# Changing a minibinder against a bacterial DUF302 domain-containing protein

Target sequence: MDLQTPYAFGKTVQSSFEETETKVRKELLQEGFGILTEIDVSRKFKEKLDRNFRKYVILGACNPAMAWEAFARELNIGTLLPCNVVVYETDDGSTAVMIMDPVAALALIGNPEISQLAGKVREKMERVLSVL

Starting minibinder: GPTVVDLLDLLVEILDILKDEDFDNDEVFEKLQKIKDILQDEDFDHEGQEQNLEFMKNKIEKIIEEHDNLSEEVKEIMEEIIEKLKELI

Structure prediction before any mutation:
């Protein structure tokens, strides 16, 4: 099932959280996106607040060549990067994958070269989702 | 040469096999042997992939912890893979 917000897009899949996260990492890497940062949100809430939260991970995905181009054009773009991909378990036991929409988010910069780059990133992310 | 994409693909296959309570230990072992072969390949390209290698190590550790029906042969190769991953991280 395809999901969309003004700032993100993705889908749900029937695979487990663990299988889905592994496949997401594989497919991101296939498109040139390594993982620079990761936040295990469920673990953090348990550690900081002693509260149970659904399985939820935030992955900071980065394609180094595209990031280099972005920083060359807008040094402050680091406040909006890396491109976050989230994976979380839904209430019915399926798994959601949601990706920050770089076209929507980076449009605020007002730079056509950044907007063009954002379009290329979005195309890669759409391919990632298509094979999940 | 082989890459971390190949390793992650094999891990997806292993996780899929492990969904069945009656999974075939020989099938899991076969996939693990392929992982081990990649990790020992001198052409293995893992530059910049420390986060994904760490993820793989942690996932394999969790599999050992959560499955009490792994054969001794499967557990042994999983431990070897864990040690090799530690060296690369």
């Amino acid at each position: 099932m395809d999901l969309q917000t003004p700032y993100a897009f993705g889908k749900t899949v029937q695979s487990s959280f663990e299988e889905t996260e592994t496949k997401v990492r594989k497919e991101l890497l296939q498109e040139g996106f390594g993982i620079l940062t990761e936040i295990d949100v469920s673990r953090k809430f348990k550690e900081k607040l002693d509260r149970n939260f659904r399985k939820y991970v935030i992955l900071g995905a980065c394609n180094p060549a595209m990031a280099w181009e972005a920083f060359a054009r807008e040094l402050n773009i680091g406040t909006l990067l890396p491109c976050n991909v989230v994976v979380y378990e839904t209430d019915d036991g399926s798994t959601a994958v949601m990706i920050m929409d770089p076209v929507a988010a980076l449009a605020l910069i007002g730079n056509p070269e950044i907007s063009q780059l954002a379009g290329k990133v979005r195309e890669k992310m759409e391919r990632v989702l298509s094979v999940l | 040469g082989p890459t971390v994409v190949d390793l992650l693909d094999l891990l997806v296959e292993i996780l899929d096999i492990l969904k069945d309570e009656d999974f075939d230990n020989d099938e899991v072992f076969e996939k693990l042997q392929k992982i081990k072969d990649i990790l020992q390949d001198e052409d293995f390209d893992h530059e910049g992939q420390e986060q994904n290698l760490e993820f793989m190590k942690n996932k394999i550790e969790k599999i050992i912890e959560e499955h009490d029906n792994l054969s001794e042969e499967v557990k042994e190769i999983m431990e070897e893979i864990i040690e090799k991953l530690k060296e690369l991280i």

All structures and binding outcomes here are computed predictions, with no experiments behind them.

## V12A

V12, in the binder's first helix, rested against the target's T22 and K23. With alanine there, the predicted interaction benefited, and this variant became the reference, the design to beat.

A12 kept both neighbors. Binder L8 gained contact with target T22, and binder D16 with target E19, although binder K19 lost its salt bridge to that glutamate. The smaller side chain probably let the helix settle closer.

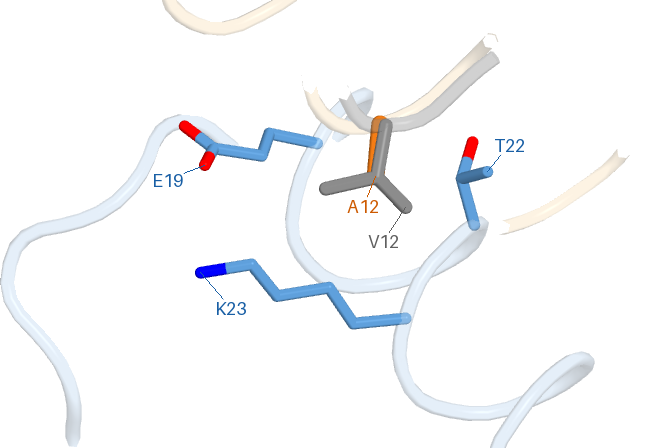
V12A beside target E19, T22 and K23, with the old side chain gray, the new one orange and target residues blue. Each close-up shows one of several predicted models, with close polar atoms joined by dashes; the text counts only contacts that most of the models share.

## N52D

N52, in the binder's third helix, hydrogen-bonded to target R25. With aspartate, we'd expect weaker binding than the reference's.

D52 formed a salt bridge with R25, but binder L8 lost touch with target T22. The charge pair may not have repaid the cost of pulling a carboxylate out of water.

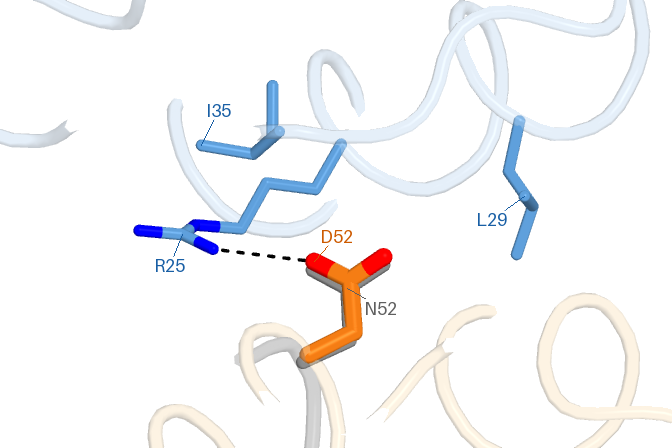
N52D with target R25, L29 and I35.

## A12P and F55E

Binder A12 touched target T22 and K23, while F55, in the third helix, lay against target E21, T22 and R25. Set against the reference, this variant's predicted binding was far inferior.

No reliable binding arrangement emerged. Proline disrupts helices, and glutamate would replace a broad ring with a negative charge near E21, so either could have been responsible.

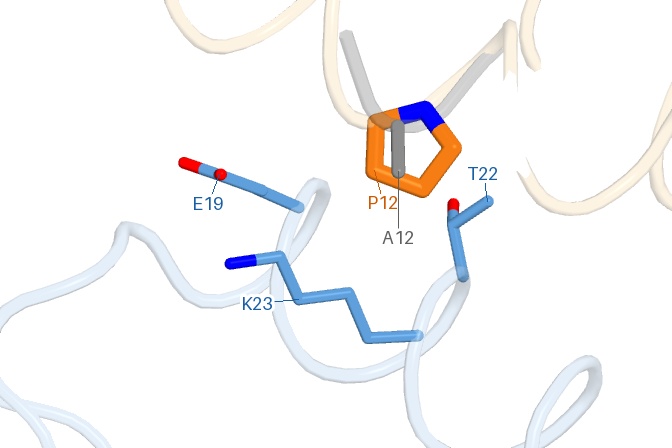
A12P, laid onto the earlier design's pose, with target E19, T22 and K23.

## L11I, Q51Y and F55M

Binder L11 touched target T22, Q51 hydrogen-bonded to the backbone of target L36, and F55 covered target E21, T22 and R25. The modelled interaction suffered badly.

The binder could not be placed with confidence. Altered branching at 11, added bulk at 51 and the missing ring at 55 were all plausible causes.

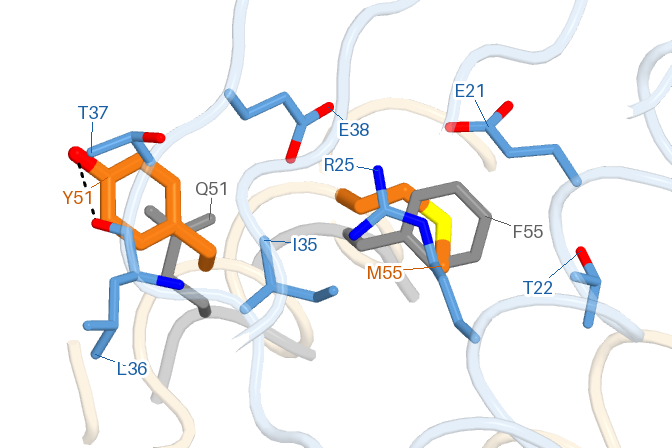
Q51Y and F55M with target E21, T22, R25, I35, L36, T37 and E38.

## D9N and Q51Y

Binder D9 lay against target K26 and formed a salt bridge with it, while Q51 bonded to the target's L36 backbone. We'd expect far weaker binding from this variant.

Again the complex was too uncertain to read. Asparagine removed a complementary charge, and tyrosine may have fitted poorly beside the target's strand.

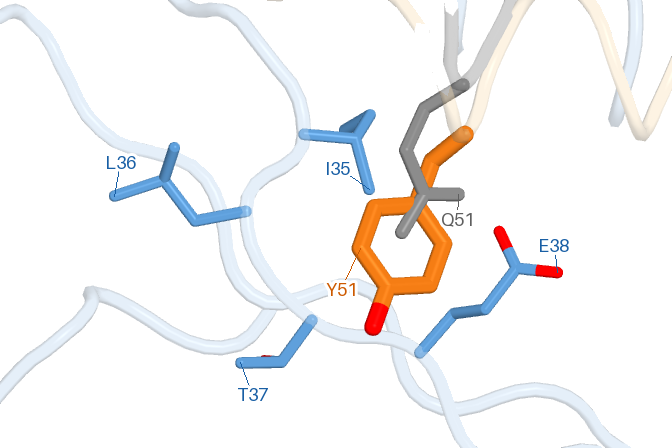
Q51Y with target I35, L36, T37 and E38.

## F55Y and N58R

Binder F55 covered target E21, T22 and R25, whereas N58, about a turn further along, had no lasting partner. Predicted binding proved superior, and both changes entered the reference.

Y55 preserved the ring's contacts and added hydrogen bonds to T22, including its backbone. R58 formed a salt bridge with target E38, despite sitting near the positive R25. Either or both could have supplied the gain.

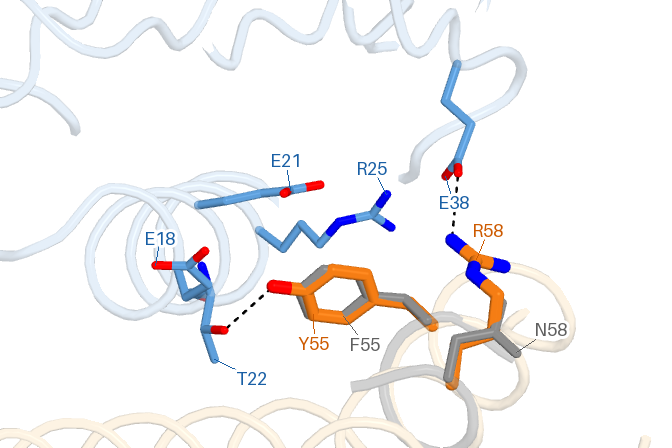
F55Y and N58R with target E18, E21, T22, R25 and E38.

## V5F

V5, early in the binder's first helix, nestled against target K26, L29 and Q30. With phenylalanine, the predicted interaction suffered.

F5 touched K26 and Q30 but lost L29. The ring was probably too bulky to sit where valine had.

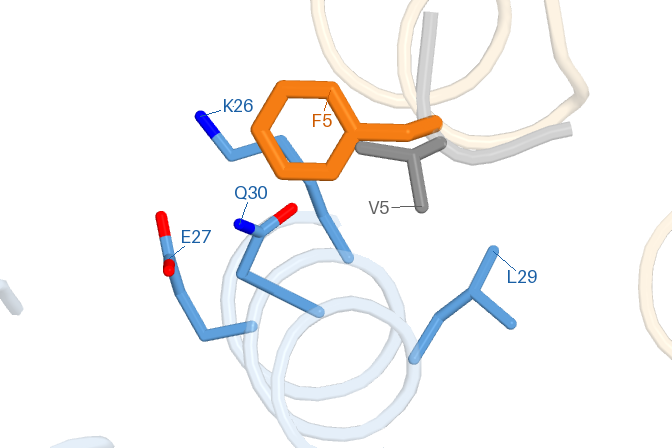
V5F with target K26, E27, L29 and Q30.

## V5A

The same binder valine, beside target K26, L29 and Q30, was next shortened to alanine. We'd expect binding on par with the reference, which kept its valine.

A5 still reached L29 and Q30, though not K26. This position seemed to tolerate losing bulk better than gaining it.

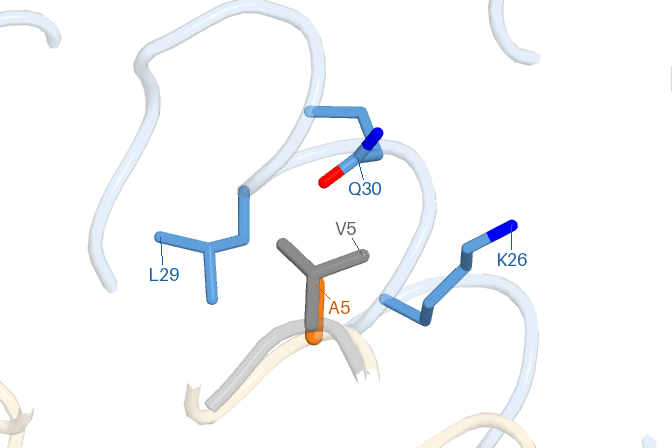
V5A with target K26, L29 and Q30.

## L8Y and D16S

Binder L8 sat among target T22, R25 and K26, and D16 touched the like-charged target E19. Against the reference, computed binding was far inferior.

Y8 kept the same neighbors, while S16 only grazed E19. Elsewhere, binder Q49 lost target L29, and binder Q51 and N52 lost their hydrogen bonds to target L36 and R25. The larger tyrosine may have wedged that side open, though it was not tested alone.

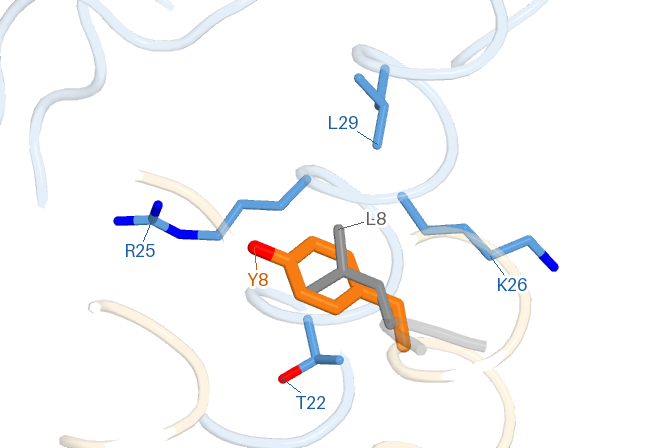
L8Y with target T22, R25, K26 and L29.

## A12S, Q49E and Y55E

Binder A12 touched target T22, the loop residue Q49 met target L29, and Y55 lay across target E21, T22 and R25, hydrogen-bonding to the threonine. The predicted interaction suffered severely.

No trustworthy complex formed. Glutamate at 55 had now appeared in both this collapse and an earlier one, making it a suspect, but polar or charged groups at 12 and 49 could also have spoiled close packing.

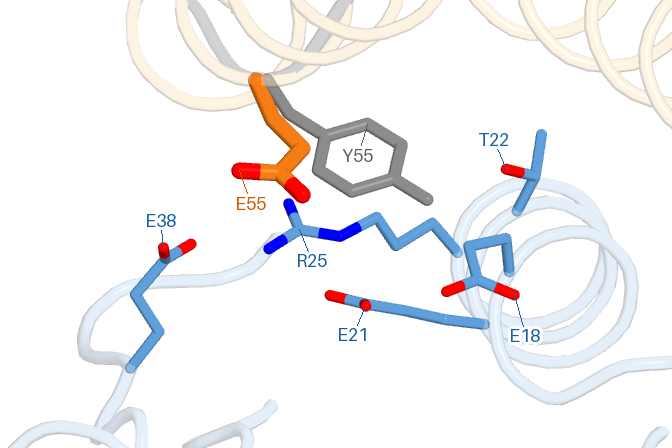
Y55E, laid onto the earlier design's pose, with target E18, E21, T22, R25 and E38.

## D9E, D16K and K19E

Binder D9 paired with target K26, D16 sat against target E19, and K19 had no consistent partner. We'd expect stronger binding here, and all three changes were carried forward.

E9 touched K26 without the salt bridge. K16 stayed against target E19, removing a like-charge pairing. The binder's new E19 hydrogen-bonded to target S16, though it lay near the target's own E19. Relief at 16 or the new bond might explain the gain.

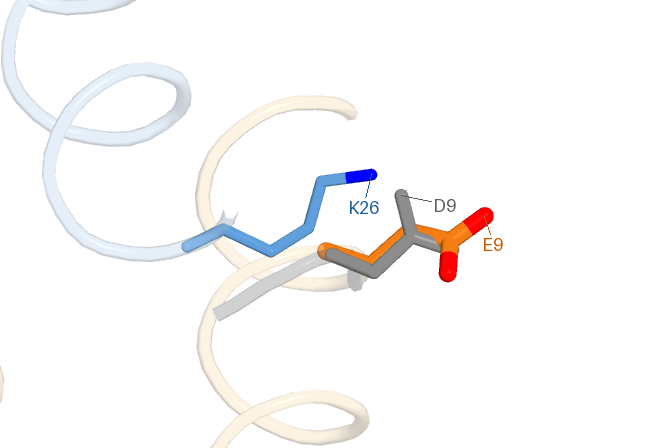
D9E with target K26.

## E9A and R58W

Binder E9 leaned on target K26, and R58 bridged to target E38 near R25. Compared with the reference, predicted binding was inferior.

A9 still touched K26. W58 gave up the salt bridge and lay against target R43 instead, and binder Y55 lost its bond to the target's T22 backbone. These polar losses probably outweighed the new contact.

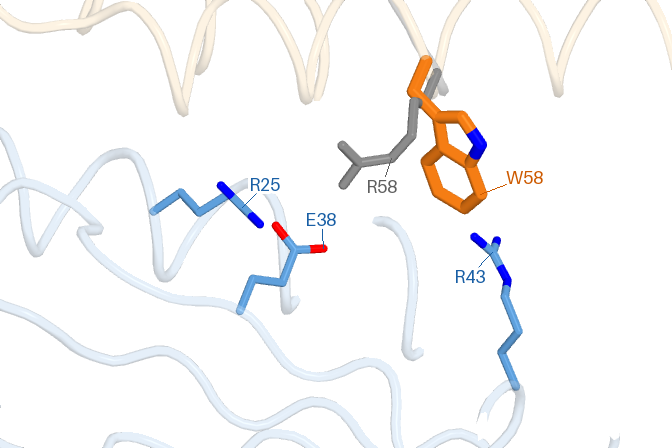
R58W with target R25, E38 and R43.

## L15V and Y55H

Binder L15 rested on target E18 and E19, while Y55 covered target E21, T22 and R25 and bonded to T22. The modelled interaction suffered.

V15 kept its neighbors. H55 hydrogen-bonded to T22 and R25 but lost the packing and backbone bond at T22. Binder K59 gained a bond to the backbone of target E18, whose charge now lay near binder E19. Both replacements were smaller, so reduced surface coverage was a plausible cause.

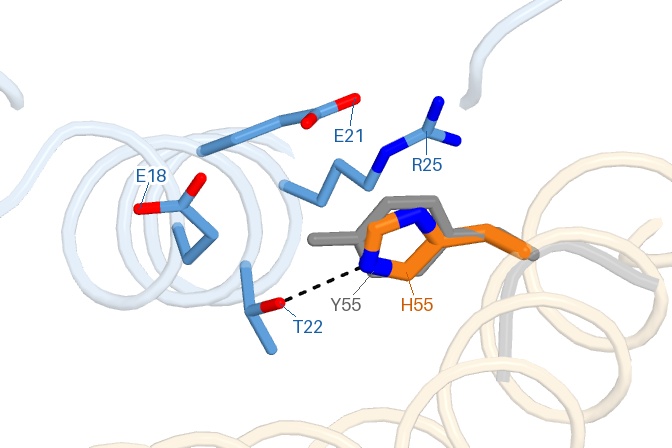
Y55H with target E18, E21, T22 and R25.

## L8F, E9Q and Q51Y

Binder L8 touched target T22, R25 and K26, E9 met target K26, and Q51 now rested on target I35. We'd expect far weaker binding than the reference's.

The binder found no dependable placement. Every variant carrying Y51 had ended this way, though always with other changes, and a ring at 8 had also accompanied an earlier large loss. Crowding at either site was possible.

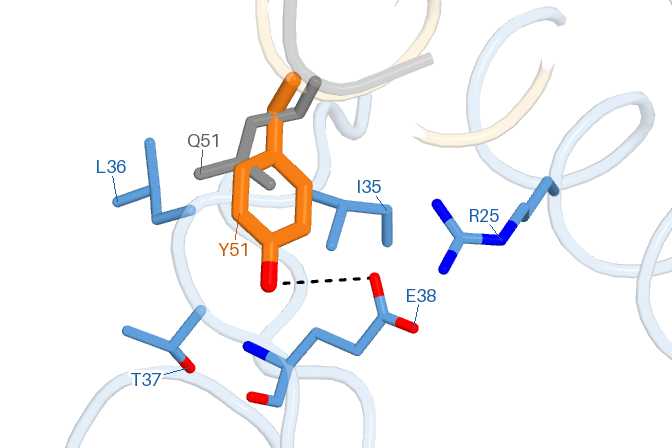
Q51Y with target R25, I35, L36, T37 and E38.

## V5A and L15F

Binder V5 touched target K26, L29 and Q30, and L15 lay on target E18 and E19. Set against the reference, predicted binding was superior, so both changes were kept.

A5 touched only Q30, and F15 retained both glutamates. Binder E19 drew against target S16 and added a bond to its backbone. Since V5A alone had been neutral in an earlier background, F15 was the likelier contributor, perhaps by covering more of the glutamates' hydrocarbon stems.

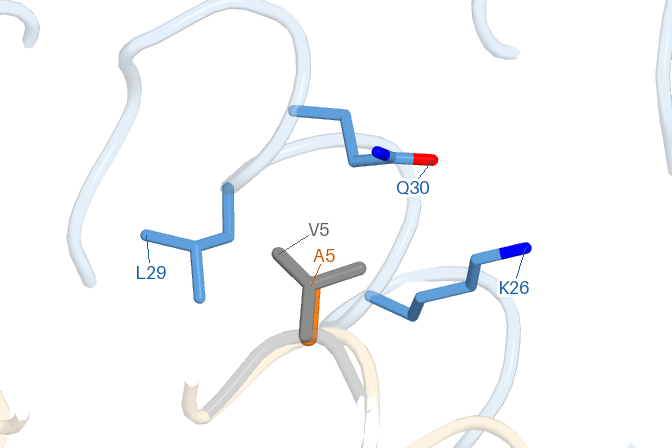
V5A with target K26, L29 and Q30.

## E9Q and E19K

In this reference, binder E9 formed a salt bridge with target K26, and binder E19 bonded to target S16 near target E19. The predicted interaction was essentially unaffected, and neither change was kept.

Q9 hydrogen-bonded to K26, while K19 traded S16 for the backbone of target Q14. Both sites seemed to accept alternative polar contacts, although opposing effects could have cancelled.

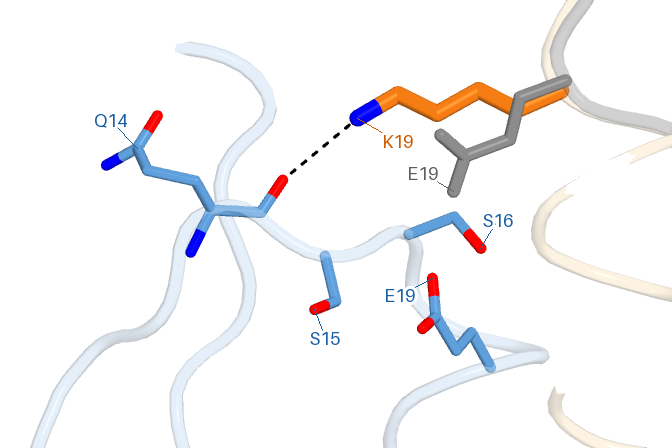
E19K with target Q14, S15, S16 and E19.

## V4I and R58K

Binder V4 touched target L29, and R58 paired with target E38 near R25. We'd expect weaker binding from this variant, so the reference stood.

I4 still met L29, but K58 held no lasting contact. Arginine's longer reach and broad charged tip may have suited E38 better, though V4I could have contributed to the loss.

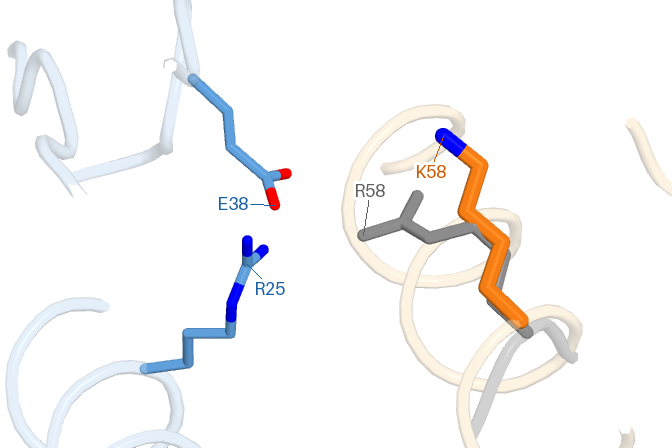
R58K with target R25 and E38.

## What the target wants from a binder

The best design carried V5A, D9E, V12A, L15F, D16K, K19E, F55Y and N58R. Its interface was confidently modelled, and its predicted binding was far better than the starting design's.

Final sequence: GPTVADLLELLAEIFKILEDEDFDNDEVFEKLQKIKDILQDEDFDHEGQEQNLEYMKRKIEKIIEEHDNLSEEVKEIMEEIIEKLKELI

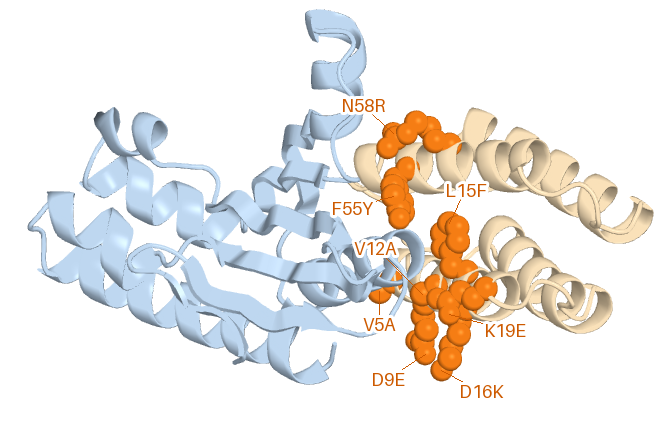
The final complex, with the target pale blue, the binder pale orange and side chains that differ from the start as orange spheres.

The predictions favored close, mostly nonpolar packing along the target helix from E18 to Q30. On the binder's first helix, that meant valine at 4, a small residue at 5, leucines at 8 and 11, alanine at 12 and probably phenylalanine at 15. Around these sat polar partners: binder 9 facing target K26, lysine at 16 beside target E19, and a hydrogen-bonding residue at 19.

On the third helix and nearby loop, they favored keeping Q49 by target L29, Q51 by target I35 and neutral N52 by target R25. Binder Y55 offered both a ring and hydrogen bonding to target T22, and R58 reached target E38.

The clearest things to avoid were phenylalanine at binder position 5 and aspartate at 52, each tested alone. Rings at 8 or 51, proline at 12 and glutamate at 55 accompanied large predicted losses, but only in combinations, so their individual blame remained uncertain.